# Nanobody variants against phosphoribosyl-ATP pyrophosphatase

Target, phosphoribosyl-ATP pyrophosphatase: MSDVLQSLYGTVTRRKSENREGSYTCYLFEQGLDKILKKCGEECSEVIIAAKNGNNHETVMEISDLLYHLTVLMVQEGITPEAVEAELEKRSHKTGNLKKFHKADRNT

Starting nanobody, numbered sequentially along the chain: QLQLVESGGGLVQAGGSLRLSCTASGSADGMGWFRQGPGKEREFVAYIFIGFGDTYYADSVKGRFTISRDNAKNTLYLQMNSLKSEDTAVYYCAASTFIFDPPDVWGKGTRVTVSS

The two are predicted to dock like this:
């Protein structure tokens, strides 16, 4: 995870308790888990639509929106960025080993 | 800088209706309405999260007020029905220049008086 996602997680965590009217983050937490889950699904669908239309700018925006809502879900459920990063690092470690063999094998 | 200009306030009898307008000079990620009644603190009325499509209302106005937006005119509306004396207030248009932040731009307000 990037420093931006870590920063966003911290901001979302703080806002969960602040009850600011007009804050989208506070609105999501007030609506609860089912709303947060619905928004995650909706934003995933928007990513698919933007990508199929070949609109790279819109695809970037929709991916960012999806990541935001996933961050809200993580805070709601107590899932830390560190837990997700640990799983991704585990997968990347396997890829790193394959990269060493690829350089030795010059066939590819 | 984004600027907001409200209009549509006035005197209306209880049970009546009124529509407020707010014209924005540029784009915003969220827009909504707040109000301040006599001797009271400013309170939330309704908000729209542009791009996500969600609308949100204070419990005191739910079912009576409708927020909407005309993208072509860059104008926010508040349709107020079944008005009550407690709806008397100065109504402020507000906007979020970043969707994840609360409102950071405010209009000067428009006065609504509901007579009994």
């Amino acid at each position: 995870m990037s420093d931006v996602l870590q920063s966003l997680y911290g901001t979302v965590t703080r806002r969960k308790s602040e009850n600011r009217e007009g804050s989208y983050t506070c609105y999501l937490f007030e609506q609860g888990l089912d709303k947060i889950l619905k928004k995650c699904g909706e934003e995933c669908s928007e990513v698919i639509i933007a990508a199929k239309n070949g609109n790279n700018h819109e695809t970037v925006m929709e991916i960012s929106d999806l990541l935001y809502h996933l961050t809200v879900l993580m805070v709601q459920e107590g899932i830390t960025p560190e837990a997700v990063e640990a799983e991704l690092e585990k997968r990347s470690h396997k890829t790193g080993n394959l990269k060493k063999f690829h350089k030795a094998d010059r066939n590819t | 800088q984004l600027q907001l200009v409200e209009s549509g306030g006035g005197l209306v009898q209880a049970g009546g209706s009124l529509r407020l307008s707010c014209t924005a000079s540029g784009s915003a990620d969220g827009m909504g309405w707040f109000r301040q009644g006599p001797g009271k603190e400013r309170e939330f009325v309704a908000y729209i999260f542009i791009g996500f499509g969600d609308t949100y209302y204070a419990d005191s106005v739910k079912g009576r007020f409708t927020i909407s937006r005309d993208n072509a005119k860059n104008t926010l509306y508040l349709q107020m029905n079944s008005l009550k004396s407690e709806d008397t207030a100065v109504y402020y248009c507000a906007a979020s220049t970043f969707i994840f932040d609360p409102p950071d731009v405010w209009g000067k307000g428009t006065r609504v008086t509901v007579s009994s």

All structures and binding effects described here were computed, and none was measured.

## G51R

The first change put arginine in place of binder G51, which had no stable contact with the target. The mutant scored above the starting design and became the current lead. R51 formed salt bridges with target E62 and D65, so the gain probably came from reaching an acidic helix face with a long, positive side chain.

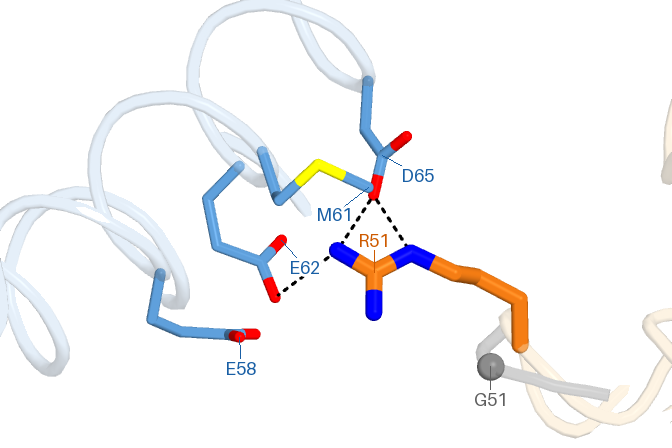
G51R is shown with the old residue in gray, the new side chain in orange, and target E58, M61, E62 and D65 in blue. The close-ups each come from a single predicted structure, whose polar contacts are dashed; the discussion ignores those that don't recur across predictions.

## D101G

Binder D101, which formed a salt bridge with target R15, was changed to glycine. This was predicted to be neutral, and the lead kept D101. G101 only grazed target R15, G22 and S23, suggesting that the salt bridge had contributed little overall.

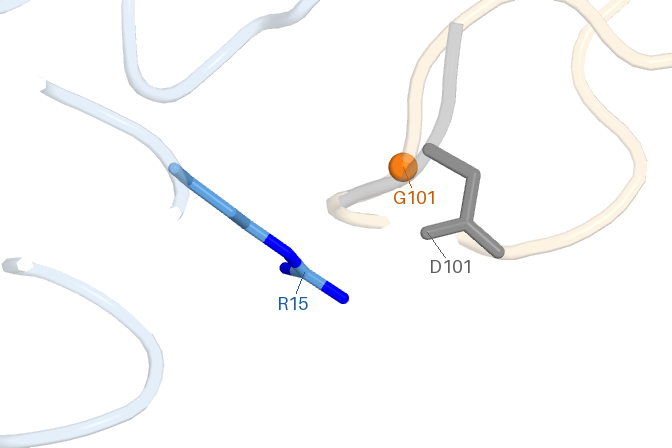
D101G is shown beside target R15.

## F49V

Valine replaced binder F49, whose ring lay against target G22, S23, Y24 and Y27. The mutant ranked far lower than the current lead. V49 reached only Y24. Despite some new contacts elsewhere, hydrogen bonds from the binder's F52 backbone to target K39 and from binder D54 to target Y27 were lost. The ring likely both filled this site and positioned its neighbors.

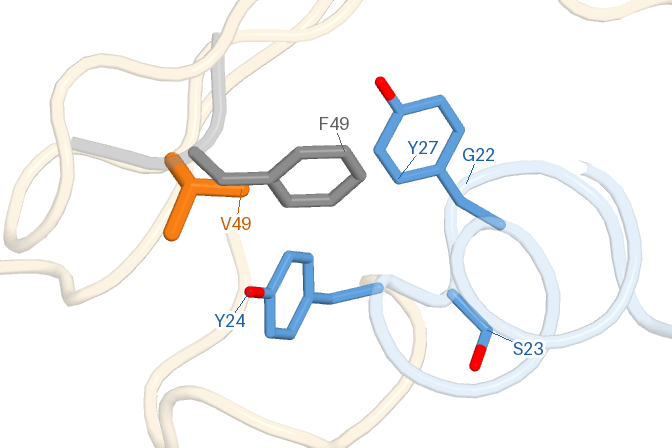
F49V is shown with target G22, S23, Y24 and Y27.

## D54T

Binder D54 packed against and hydrogen-bonded to target Y27, and formed salt bridges with target K35 and K39. Changing it to threonine had a strongly negative predicted effect. T54 retained only the Y27 packing, and binder F52 lost its backbone hydrogen bond to K39. A short, neutral side chain apparently could not satisfy the lysines.

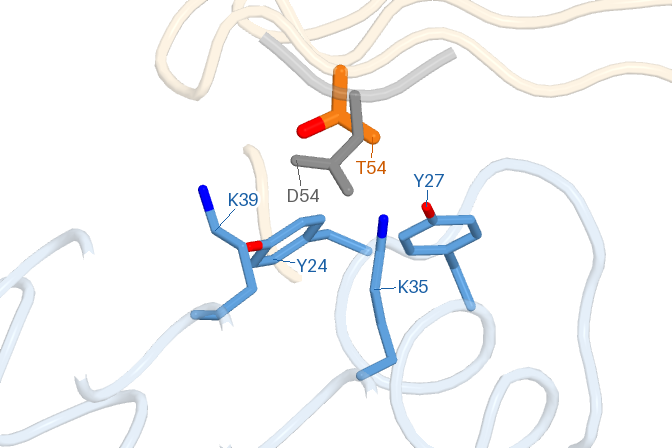
D54T appears among target Y24, Y27, K35 and K39.

## R51V + D54Q

This mutant changed binder R51, paired with target E62 and D65, together with binder D54, which engaged target Y27, K35 and K39. It scored far below the current lead. The nanobody could not be placed reliably on the target, so no new contacts could be assigned. Losing charge complementarity at both sites was a plausible cause.

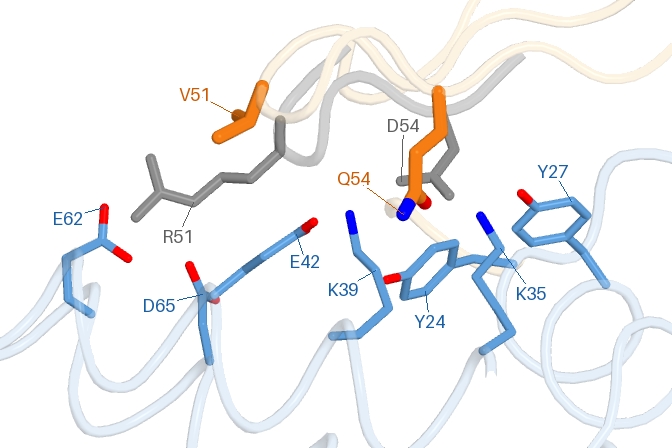
R51V + D54Q is laid onto the earlier design's pose, with target Y24, Y27, K35, K39, E42, E62 and D65.

## F49L + D101Q

Leucine replaced binder F49, which covered target G22 through Y24 and Y27, while glutamine replaced binder D101, the partner of target R15. The pair was predicted to be strongly deleterious. The pose shifted, L49 touched only Y24, and Q101 hydrogen-bonded to R15. The earlier single changes made the missing ring the likelier cause, although F49L was not tested alone.

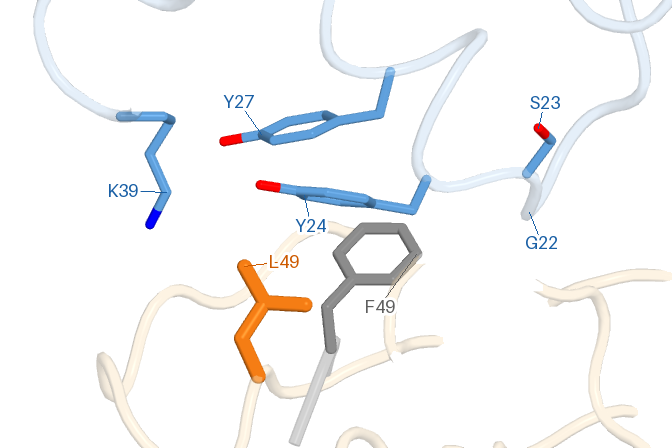
F49L is shown with target G22, S23, Y24, Y27 and K39.

## D54Q

Here the only change was glutamine for binder D54, the partner of target Y27, K35 and K39. The mutant ranked lower than the current lead. Q54 kept the Y27 contacts and hydrogen-bonded to K35, but made no salt bridges. Those hydrogen bonds may explain why it cost less than threonine. The loss was also smaller than with R51V + D54Q, again pointing to a contribution from binder R51.

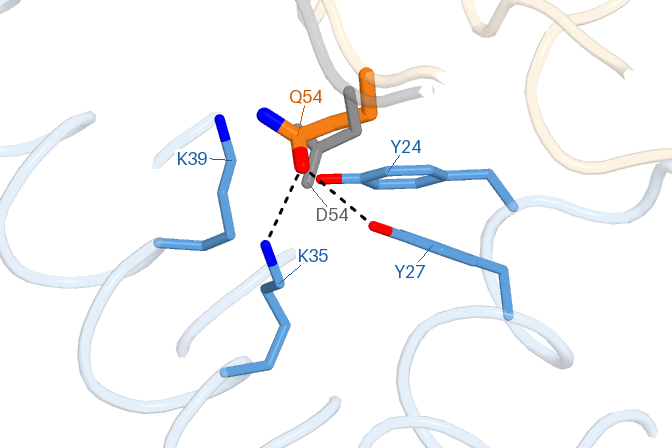
D54Q appears among target Y24, Y27, K35 and K39.

## F49L + D54K

Binder F49, resting on target G22 through Y24 and Y27, became leucine, and binder D54, paired with target K35 and K39, became lysine. The predicted effect was strongly negative. No trustworthy pose emerged, leaving the contacts unknown. Repulsion between K54 and the target lysines may have compounded the loss of the ring.

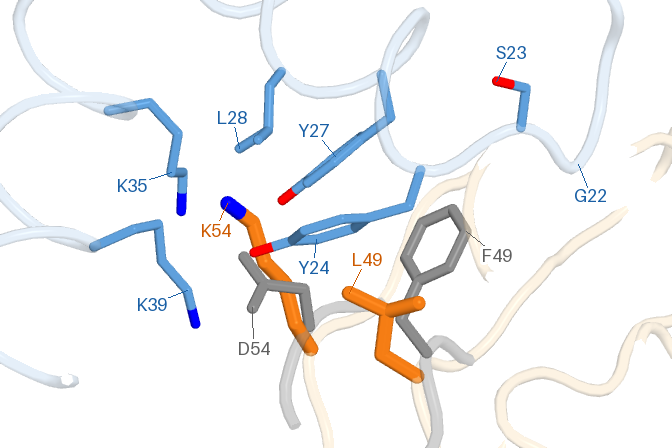
F49L + D54K is laid onto the earlier design's pose, with target G22, S23, Y24, Y27, L28, K35 and K39.

## T97R + P102Y

Binder T97 had no persistent target contact, and binder P102 rested on target R20. With arginine and tyrosine in their places, the mutant scored about level with the current lead and was not kept. R97 stayed unengaged, whereas Y102 packed against target R15, E18, R20 and S23 and hydrogen-bonded to E18. The contacts did not explain why this wider footprint brought no gain.

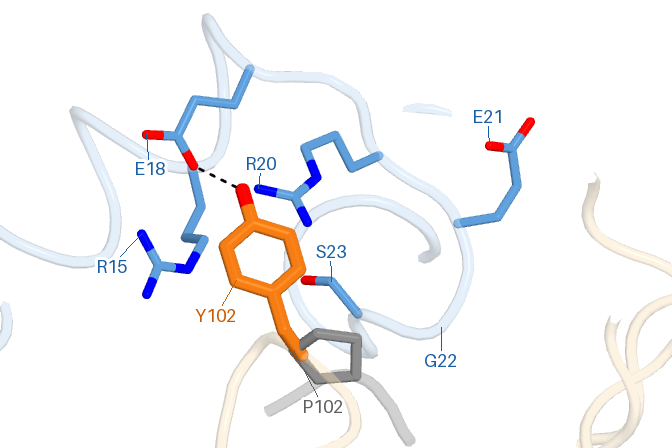
P102Y is shown with target R15, E18, R20, E21, G22 and S23.

## F52K + F100D

Lysine replaced binder F52, which sat against target Y24, E43, D65 and H69, and aspartate replaced binder F100, which touched target R15 and Y68. The mutant ranked far lower than the current lead. K52 formed salt bridges with target E43, E62 and D65, while D100 paired with R15 and hydrogen-bonded to target S23 and T25. However, their packing against Y24, H69 and Y68 was gone. The new charges, costly to remove from water, probably could not compensate, though neither change was isolated.

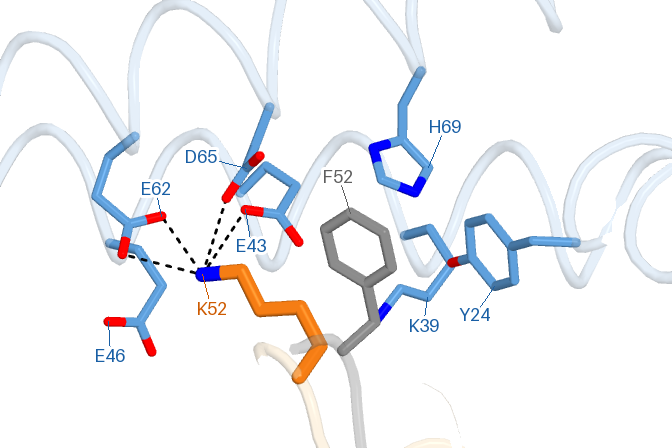
F52K is shown with target Y24, K39, E43, E46, E62, D65 and H69.

## F100Y + P102Y

Tyrosines replaced binder F100, which touched target R15 and Y68, and binder P102, which touched target R20. The combination was predicted to be neutral, so the lead stayed unchanged. Y100 kept the backbone hydrogen bond to R15 and the Y68 contact but no longer packed against R15. Y102 again spread over target R15, E18, R20 and S23, perhaps redistributing packing without improving it.

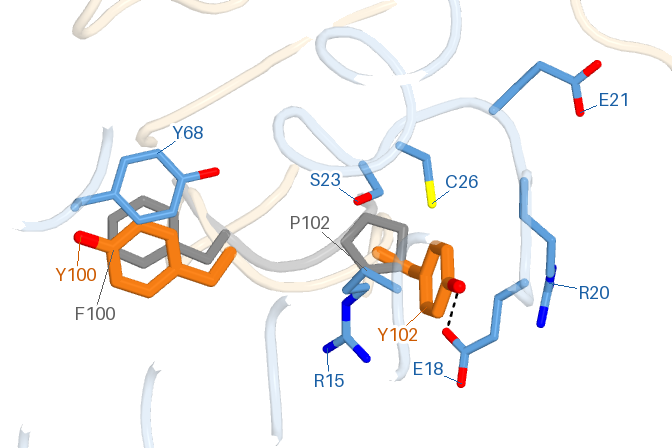
F100Y + P102Y appears with target R15, E18, R20, E21, S23, C26 and Y68.

## I99L + P102Y

Binder I99, which leaned on target Y24, became leucine, and binder P102, next to target R20, became tyrosine. The mutant ranked alongside the current lead and was set aside. Y102 hydrogen-bonded to target E18, but L99 made no lasting contact, and target R15 lost its packing with binder F100 and its salt bridge with binder D101. Gains and losses may have canceled, or all been minor.

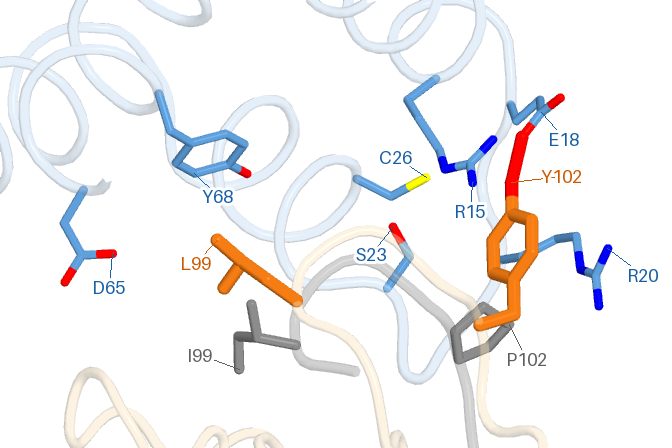
I99L + P102Y appears with target R15, E18, R20, S23, C26, D65 and Y68.

## I99E

Glutamate took the place of binder I99 beside target Y24. The predicted effect was negligible, and the lead kept isoleucine. E99 only brushed Y24, suggesting that hydrophobic contact from this position mattered little.

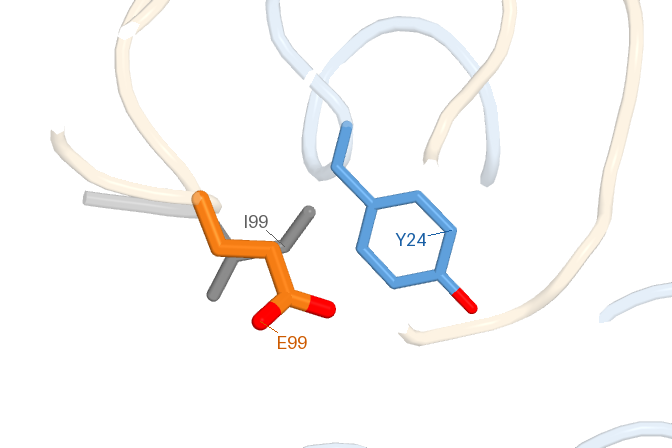
I99E is shown beside target Y24.

## F98E + F100Y

Binder F98, without a stable target contact, became glutamate, and binder F100, against target R15 and Y68, became tyrosine. The pair was predicted to be beneficial and joined G51R in the current lead. E98 remained unengaged. Y100 packed against target R15, Y24 and Y68, and its backbone hydrogen-bonded to the Y24 backbone instead of to R15. That rearrangement could explain the gain, but F100Y had been neutral alongside P102Y, and E98 may have acted indirectly, so neither change could be credited alone.

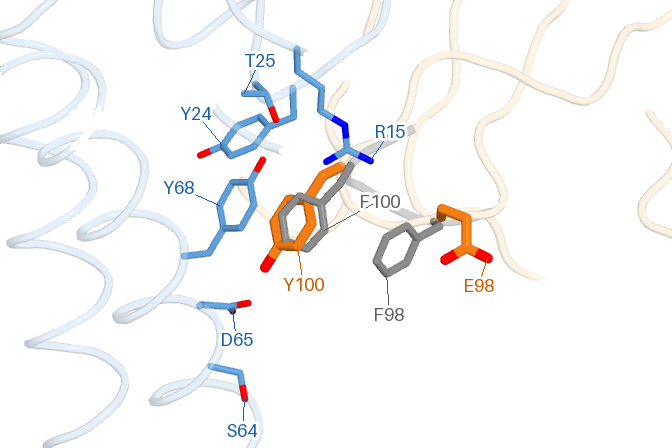
F98E + F100Y is shown with target R15, Y24, T25, S64, D65 and Y68.

## R51K

Lysine replaced binder R51, the partner of target E62 and D65. The mutant scored about the same as the current lead, which retained arginine. K51 made the same salt bridges, implying that positive charge and reach mattered more than the shape of the charged group.

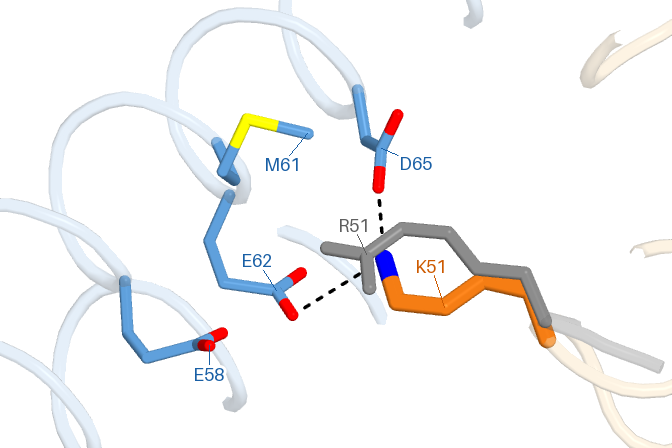
R51K appears with target E58, M61, E62 and D65.

## F52K + D54E

Binder F52, against target Y24, E43, D65 and H69, became lysine, and binder D54, engaging target Y27, K35 and K39, became glutamate. This mutant scored far below the current lead. K52 again traded the Y24 and H69 contacts for salt bridges. E54 still paired with the lysines but stopped packing against Y27 and approached the like charge of target E42. Binder Y100 also lost its backbone bond to Y24. Lost packing, repulsion or both could have been responsible.

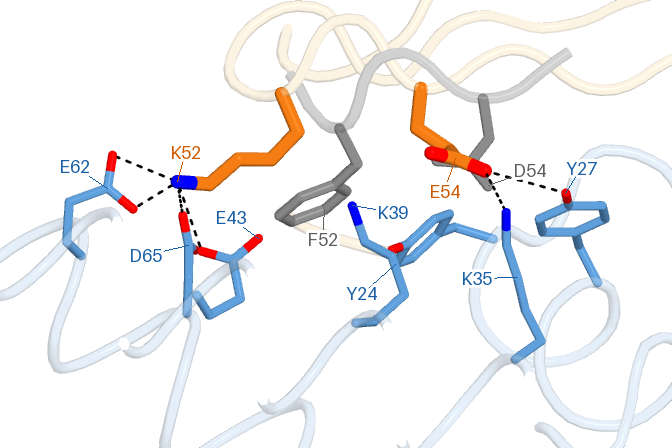
F52K + D54E is shown with target Y24, Y27, K35, K39, E43, E62 and D65.

## F49H

Histidine replaced binder F49 over target G22, S23, Y24 and Y27. The change was predicted to be strongly deleterious. Like valine and leucine, H49 touched only Y24, and binder Y100 lost its backbone bond to that residue. A smaller, more polar ring apparently could not cover the surface that phenylalanine had.

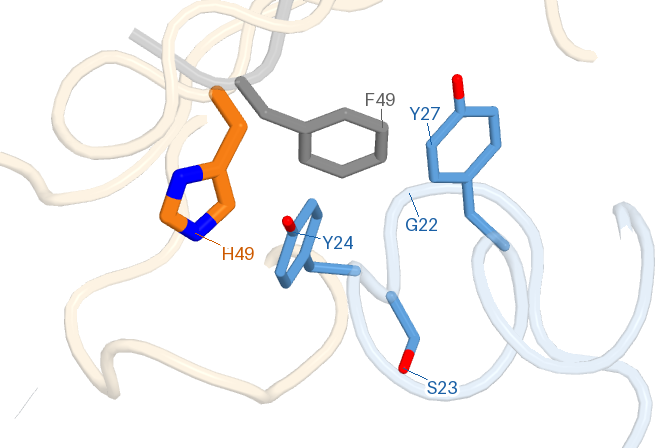
F49H appears with target G22, S23, Y24 and Y27.

## G51R + F98E + F100Y

The best design carried G51R + F98E + F100Y. It ranked far higher than the start, and its interface was predicted with moderate confidence.

Final nanobody: QLQLVESGGGLVQAGGSLRLSCTASGSADGMGWFRQGPGKEREFVAYIFIRFGDTYYADSVKGRFTISRDNAKNTLYLQMNSLKSEDTAVYYCAASTEIYDPPDVWGKGTRVTVSS

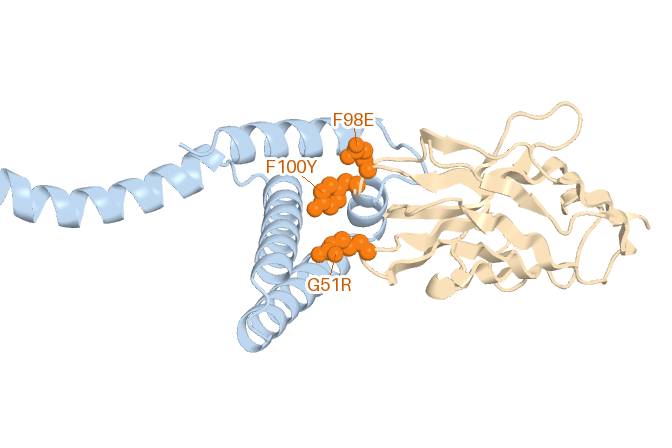
The final complex is shown with the target in pale blue, the binder in pale orange, and side chains that differ from the start as orange spheres.

The predictions favored aromatic packing around target Y24, flanked by complementary charges. Binder position 49 did best with phenylalanine spanning target G22 through Y24 and Y27, and position 54 with aspartate facing target K35 and K39. Position 51 favored arginine or lysine reaching target E62 and D65. Phenylalanine at binder position 52 and an aromatic ring at 100 also appeared important, with Y100 best in company with E98, although that evidence came only from paired changes. Binder positions 97, 99, 101 and 102 tolerated the changes tried without benefiting.

The predictions argued against smaller side chains at binder position 49, neutral or positive ones at 54, and exchanging the rings at 52 and 100 for charges, even where those charges found salt-bridge partners.